A minibinder against a DUF4279 domain

The surface this binder covers is mostly the open face of a β-sheet, a mixture of aromatic, polar and charged side chains, together with a neighbouring strand whose backbone is free to pair. It belongs to a DUF4279 domain-containing protein from Planctomycetota. Every structure and binding outcome here comes from computation, and none has been measured.

The target: MNTSSSRIKPISTGIDLCIRSDSLDLEIVSFQLGIKPTSGFEKGQPYVGREKRGSEIVAVERVRPFGVWHFCTSESLHSNNVEDHVKLLVDALTPAKSAIARMIADPQFCVKITIWVLGYTFDLSAACLASLSSFAEQVTITCWENEEGNFM

The starting binder, 94 residues long: ERKLKILIVPIDGDNGSRTVEVEVEVGEEPETPEELEELLVDELFDVLDEYADRFGLDGPFVVDIDGVFYISDNLYKFVVYVNDVIVIVHVRVR

In silico complex, binder last:
């Protein structure tokens, strides 16, 4: 960032890749993709959630009803340019294209991409669009306006 | 005097159009991500009580915050699980 710091908008653009399966093994998926997930869990894994009971928030013990493998580009890339995030994801996933294609074809797996866009408009090249379609059964785009004048 | 601007979108659902944007006033600015998480959990239950039908969610709700990312000054992204749904929550502290 070599521009005036007082004019730089907060960055909330990014991409989330989510893989869901009852048979998901976090280590196997991470190995097949060559990527460390941002978050995830396996079916049956215990966790402690929070539940509101009256006016109090209490800890409750639960188990995960399915497995999730999740990767987020905005953890490591701070750019409002959607194509930067697409390139990061595509570069990371291209070596694993066969593994992702097998997951997408498998009815036990659900592979989805969500793109978060700061602003009303953005540009994606035809090449970026084609690449994204290779890595998910569904792509969702959600636009969020910056509060510095875009939440009017 | 500080406000939380909360944007909630399920990422493992079928509808990207089910977005809820909420602004919440807080009495004290959180000093740590852990303090912000505690404020977020409290406010999330209020937001869910009012807007959960937009997400296809029914109570009672169990909330699990699995990750937090500092995106920029005053802007945080949380990976949140509400029952069986993965929800991304963006929070701006004003």
């Amino acid at each position: 960032m070599n521009t005036s710091s007082s004019r730089i908008k907060p960055i909330s653009t990014g991409i989330d890749l989510c893989i869901r399966s009852d048979s998901l093994d976090l280590e196997i998926v991470s190995f097949q993709l060559g990527i460390k997930p941002t978050s995830g869990f396996e079916k049956g894994q215990p966790y402690v959630g929070r539940e509101k009971r009256g006016s109090e928030i209490v800890a409750v013990e639960r188990v995960r009803p399915f497995g999730v493998w999740h990767f987020c580009t905005s953890e490591s890339l701070h750019s409002n340019n959607v194509e930067d995030h697409v390139k990061l994801l595509v570069d990371a996933l291209t070596p694993a294209k066969s593994a992702i294609a097998r997951m997408i074809a498998d009815p036990q797996f659900c592979v989805k991409i969500t793109i978060w866009v700061l602003g009303y408009t953005f540009d994606l090249s035809a090449a970026c669009l084609a690449s994204l379609s290779s890595f998910a059964e569904q792509v969702t785009i959600t636009c969020w306006e910056n509060e510095e004048g875009n939440f009017m | 005097e500080r406000k939380l601007k909360i944007l909630i979108v399920p990422i493992d659902g079928d509808n990207g159009s089910r977005t809820v944007e909420v602004e919440v006033e807080v009495g004290e600015e959180p000093e740590t991500p852990e303090e912000l998480e505690e404020l977020l959990v409290d406010e999330l239950f209020d937001v869910l009580d009012e807007y959960a039908d937009r997400f296809g969610l029914d109570g009672p709700f169990v909330v699990d915050i699995d990750g937090v990312f500092y995106i920029s000054d005053n802007l945080y992204k949380f990976v949140v699980y509400v029952n069986d749904v993965i929800v991304i929550v963006h929070v701006r502290v004003r």

The binder lays its own sheet across that face. Its Val63 pairs backbone to backbone with target Arg50, while its first helix rests on target Arg50, Lys52 and Ile57. Each round mutates the working design, the best so far, which begins as this starting binder. Mutated residues are always the binder's.

Round 1 brings alanine in place of Ile11, proline in place of Asp12, glutamate in place of Asp42 and tyrosine in place of Ile86. Predicted binding deteriorates. Ala11 gives up the packing on target Cys18 and Thr114, Pro12 cannot keep the salt bridge to target Arg20, and Tyr86 leaves target Val68. The binder shifts, and any of these losses could be responsible.

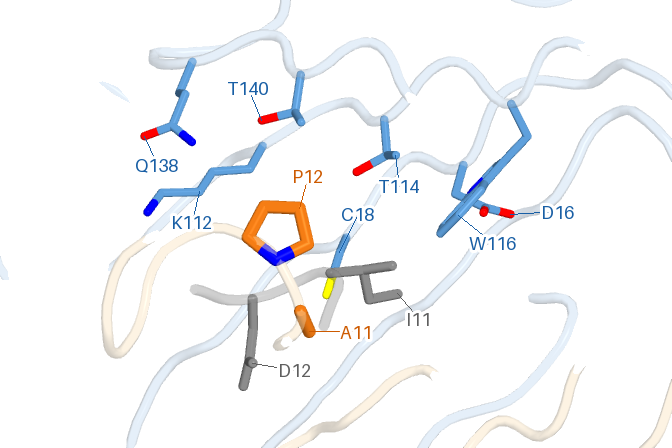
Proline for Asp12 and alanine for Ile11 near target Cys18, Lys112 and Thr114, with old side chains gray, new ones orange and target residues blue. Throughout, dashed lines are the polar contacts of just the one model drawn; the text counts only contacts that most of the models share.

Round 2 has glutamate in place of Asp12, leucine in place of Phe45, glycine in place of Tyr81 and lysine in place of Asp84. Computed binding drops. Glu12 keeps the bridge to target Arg20, but Leu45 no longer reaches target Arg50, Gly81 has no side chain to cover target Phe41, and Lys84 loses target Phe66. Removing the two aromatic rings plausibly accounts for some of the cost.

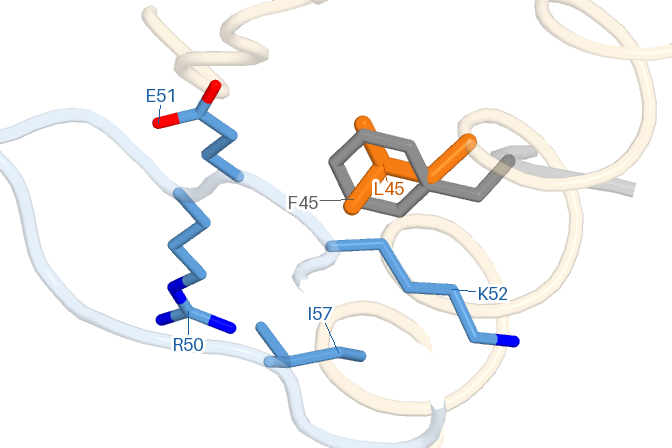
Leucine for Phe45 beside target Arg50, Glu51, Lys52 and Ile57.

Round 3, glutamine in place of His90, is probably indistinguishable from the working design in the model. Both side chains lie against target Trp116 and Trp144, so one mid-sized polar residue seems to serve as well as the other.

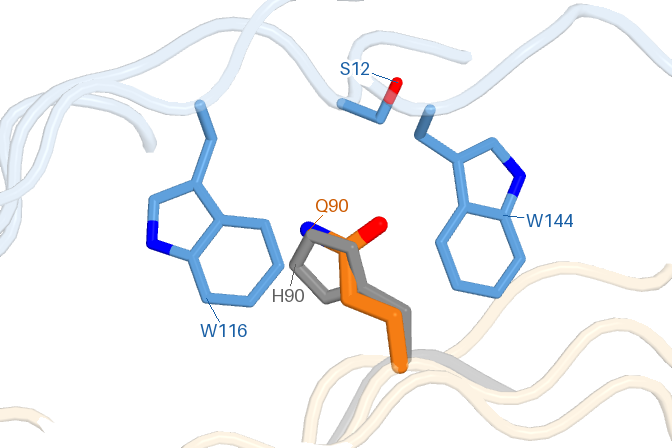
Glutamine for His90 with target Trp116 and Trp144.

With asparagine in place of Pro10 in round 4, predicted binding improves, and the mutation is kept. Neither residue touches the target steadily. Elsewhere, binder Ser17 picks up target Thr140 and binder Tyr81 picks up target Val68. Relieving a strand of proline may let it settle differently, but the contacts give no direct explanation.

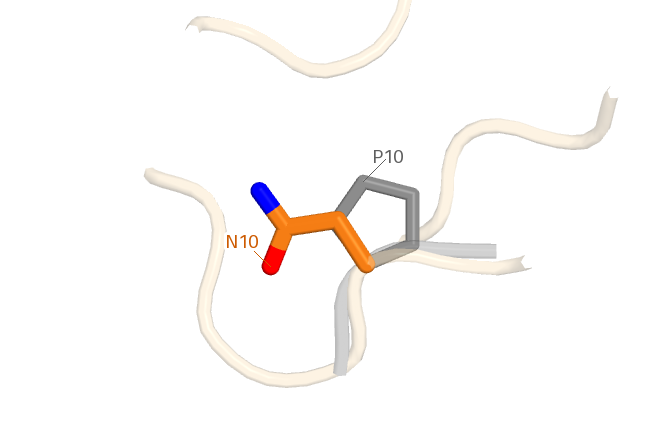
Asparagine for Pro10, with no target residue near enough to draw.

Given isoleucine in place of Val63 in round 5, modelled binding stays level. The hydrogen bonding to target Arg50 survives, as it runs through the backbone, and both side chains are β-branched and suit a strand. Valine stays.

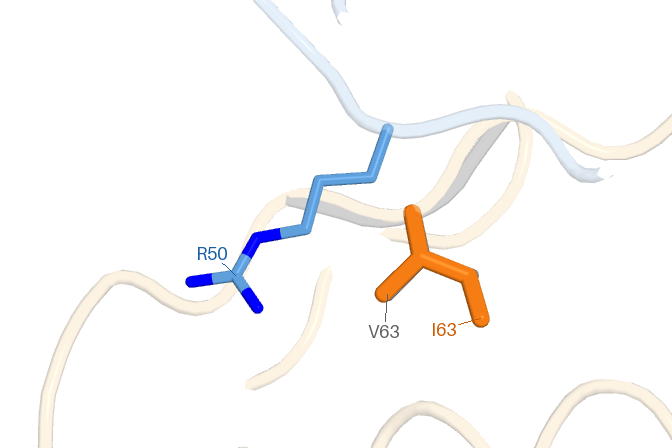
Isoleucine for Val63 next to target Arg50.

Round 6 combines glutamine in place of Asp42, serine in place of Val63 and lysine in place of Leu75, and is predicted to be far looser. Ser63 still pairs with target Arg50, and Gln42 now rests on target Ile57. Lys75 inherits the leucine's neighbours, target Ile11 and Trp144, a greasy setting for a charge. That may contribute, though the whole binder moves, pulling its Val79 off target His70.

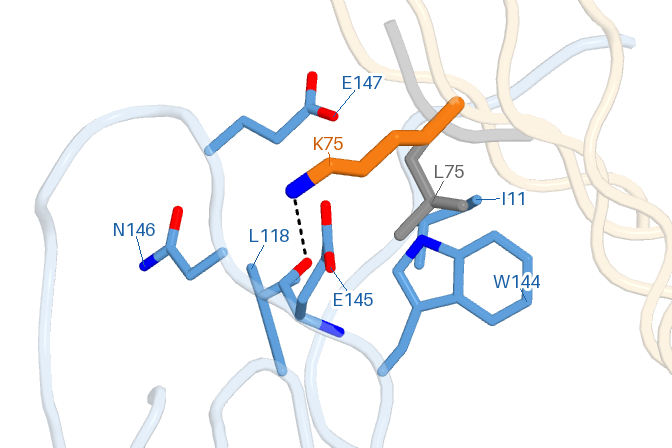
Lysine for Leu75 near target Ile11 and Trp144, with the old binder laid onto the new pose.

Round 7 puts leucine in place of Ile71, tyrosine in place of Lys77 and phenylalanine in place of His90. Predicted binding improves, and this becomes the working design. Lys77 had a salt bridge to target Asp16; Tyr77 hydrogen-bonds to that aspartate and to target His70, while lying against target Cys72 and Trp116. Leu71, which as isoleucine only grazed target Ser74, also reaches Trp116. Phe90 keeps that tryptophan and trades target Trp144 for Leu118 and Phe151. Burying Trp116 more fully is a likely reason for the gain, though no single mutation can claim it.

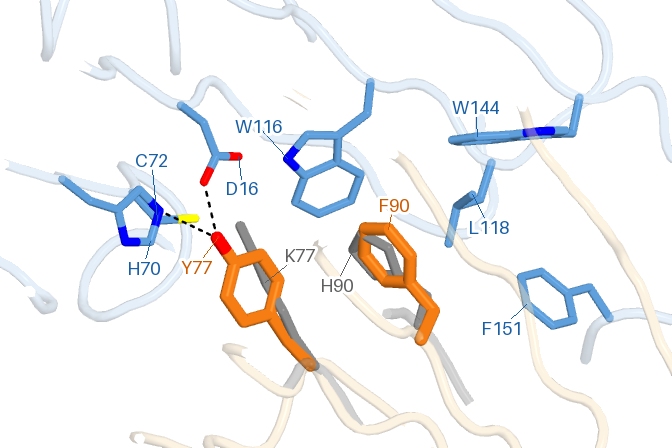
Tyrosine for Lys77 and phenylalanine for His90 among target Asp16, His70, Trp116 and Leu118.

Given histidine in place of Leu7, leucine in place of Phe45 and alanine in place of Val63 in round 8, computed binding drops. His7 finds a hydrogen bond to target Thr142 but loses target Phe151. Leu45 again falls short of target Arg50, and this time of Ile57 too. Ala63 keeps the backbone pairing, although the binder's placement changes.

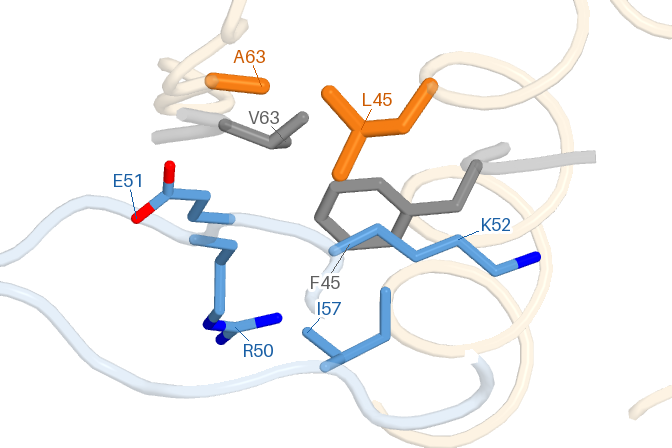
Leucine for Phe45 and alanine for Val63 by target Arg50, Glu51, Lys52 and Ile57.

Round 9, with isoleucine in place of Val62, aspartate in place of Tyr77 and histidine in place of Tyr81, is expected to be far looser. No reliable docking emerges, so there are no new contacts to read. Val62 had sat against target Gly49, Val60 and Arg62, and Tyr81 against target Ser39 and Phe41. My suspicion falls on Asp77, which removes the ring from target Trp116 and would put a negative charge near target Asp16.

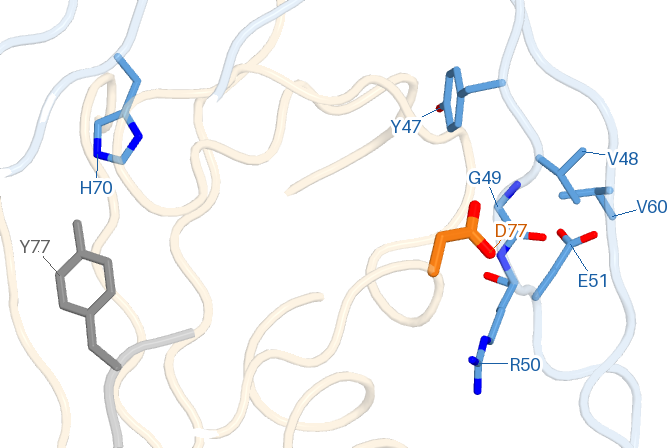
Aspartate for Tyr77 with target His70 among the residues drawn, the variant laid onto the earlier design's pose.

With glutamate in place of Asp64 in round 10, predicted binding is essentially unchanged. The longer acid keeps the salt bridge to target Arg64 and lets go of target Tyr47, a contact that seems dispensable. Aspartate stays.

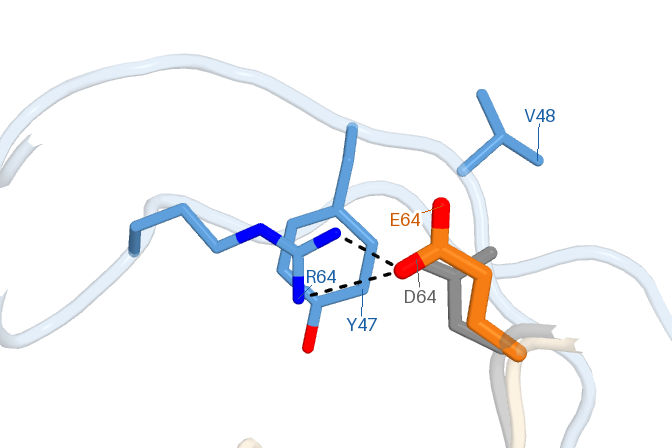
Glutamate for Asp64 near target Tyr47 and Arg64.

Round 11 has lysine in place of Leu7, tyrosine in place of Phe69, threonine in place of Ile88 and histidine in place of Arg92. Modelled binding drops steeply. Lys7 hydrogen-bonds to target Thr142 and the backbone of Cys143, and Thr88 meets target Trp116. However, positions 7 and 92 both lose target Phe151, and Tyr69 keeps target Glu75 while leaving Cys72 and Ser74. In the shifted complex, new polar contacts apparently fail to repay the lost packing.

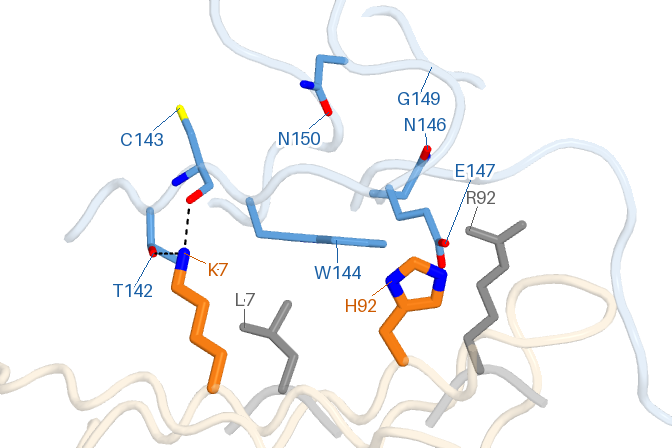
Lysine for Leu7 and histidine for Arg92 near target Thr142, Cys143, Trp144 and Glu147.

Round 12, phenylalanine in place of Leu7, is predicted to be much the same, and leucine stays. The ring remains on target Trp144 but loses target Phe151, so that loss alone is unlikely to explain rounds 8 and 11.

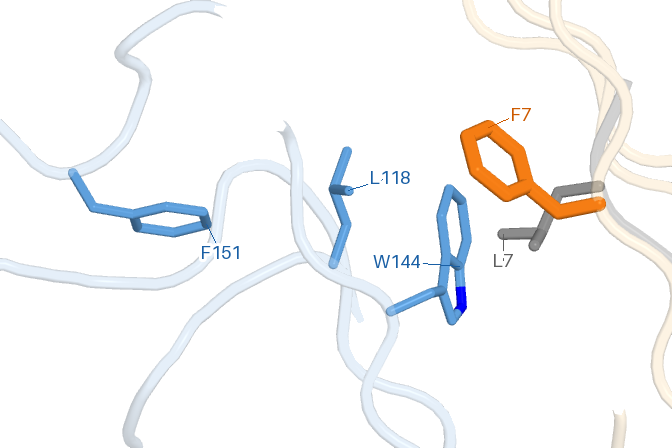
Phenylalanine for Leu7 with target Leu118, Trp144 and Phe151.

With arginine in place of Lys5, glutamine in place of Asp73 and alanine in place of Arg92 in round 13, computed binding holds steady, and none is adopted. Arg5 touches target Asn150 and Phe151 as the lysine did, and position 73 stays clear of the interface. Ala92 gives up target Met152 and a hydrogen bond to the Phe151 backbone, which suggests that the target's tail offers little.

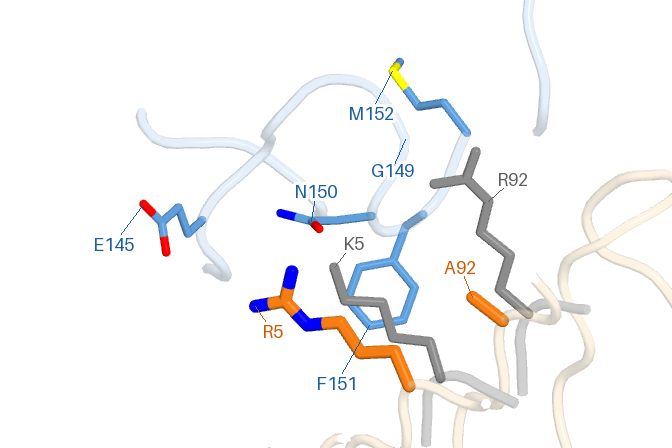
Arginine for Lys5 and alanine for Arg92 along target Asn150, Phe151 and Met152.

Round 14 brings aspartate in place of Val9, leucine in place of Ile11, isoleucine in place of Asp42 and tryptophan in place of Ser72. Predicted binding rises, and all four are carried forward. Asp9 hydrogen-bonds to target Thr142, which valine only brushed, and Trp72 reaches over target Pro10 and Ser12, where serine made little contact. Leu11 keeps target Asp16 and Thr114, and position 42 still only skims target Ile57. Binder Arg18, itself unchanged, gains hydrogen bonds to target Thr114 and Thr140, so these exposed hydroxyls may be finding better partners.

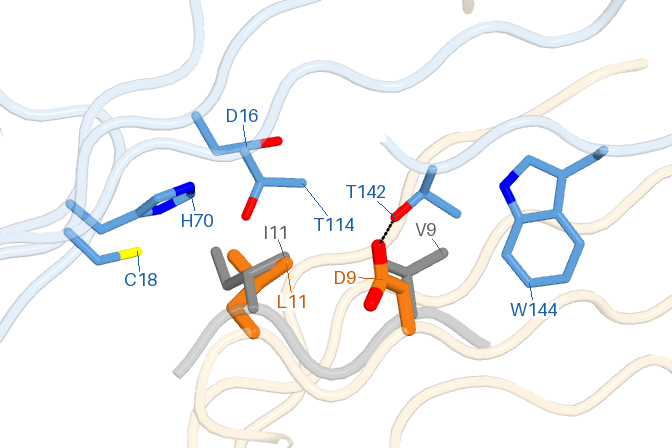
Leucine for Ile11 and aspartate for Val9 over target Asp16, Thr114 and Thr142.

Round 15, with alanine in place of Ser17, aspartate in place of Glu21 and glycine in place of Trp72, is probably indistinguishable in the model and is set aside. Positions 17 and 21 hardly engage the target before or after. Gly72 surrenders nearly all the contact with target Pro10 and Ser12, which argues against the tryptophan as the main source of the previous gain.

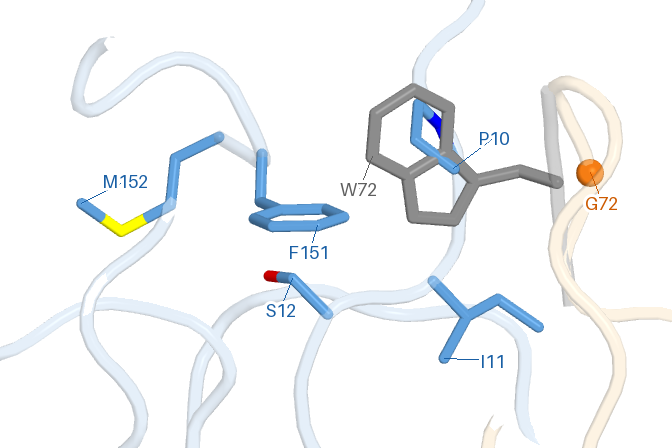
Glycine for Trp72 near target Pro10, Ile11 and Ser12.

Round 16 puts aspartate in place of Phe61, glutamine in place of Asp66 and valine in place of Ile86. Predicted binding deteriorates sharply. The shorter Val86 leaves target His70 and only grazes Cys18, and binder Tyr77 loses its hydrogen bond to that histidine. Positions 61 and 66 make only glancing contact either way. Phe61 may support the binder's own fold, but the contacts alone hardly explain so large a fall.

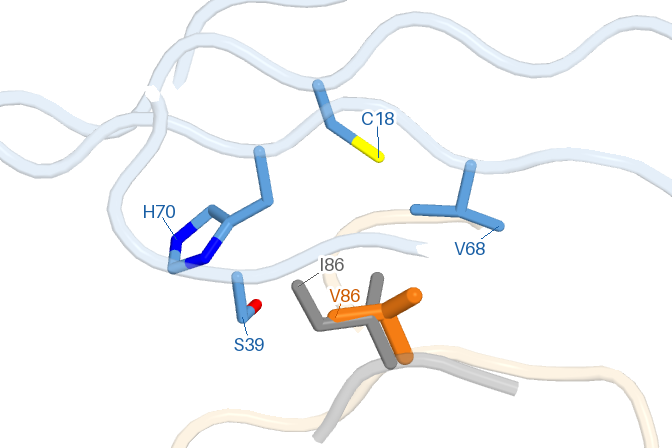
Valine for Ile86 beside target Cys18, Val68 and His70.

The best design is the one from round 14, carrying Asp9, Asn10, Leu11, Ile42, Leu71, Trp72, Tyr77 and Phe90. It is predicted to bind far better than the start, with a confidently modelled interface.

Its sequence: ERKLKILIDNLDGDNGSRTVEVEVEVGEEPETPEELEELLVIELFDVLDEYADRFGLDGPFVVDIDGVFYLWDNLYYFVVYVNDVIVIVFVRVR

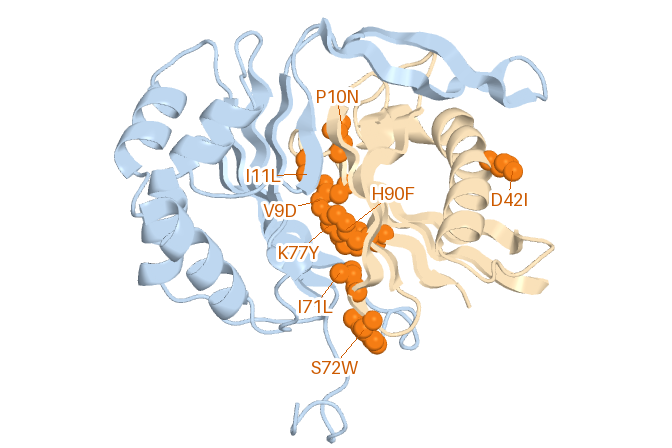
The final complex, target pale blue and binder pale orange, with side chains that differ from the start as orange spheres.

On this target, the predictions favor hydrophobic cover for Trp116, supplied by binder Leu71, Tyr77 and Phe90, with the tyrosine also hydrogen-bonding to target Asp16 and His70. Around that core they favor aliphatic side chains at binder 11 and 86, a nonpolar one at 7 against target Trp144, and aromatic rings at 45 and 81, against target Arg50 and Phe41 respectively. The backbone at binder 63 should pair with target Arg50, with valine or isoleucine equally suitable. Binder Asp9 and Arg18 serve the target's threonines, while acids at binder 12, 38, 46 and 64 meet target Arg20, Arg50, Lys52 and Arg64. Binder positions 72, 73 and 92 look forgiving.

The things to avoid are less certain, since each came with other mutations: an acid at binder 77, lysine at 7 or 75, and smaller side chains at 11, 45, 81 or 86 all belong to designs predicted to bind more weakly.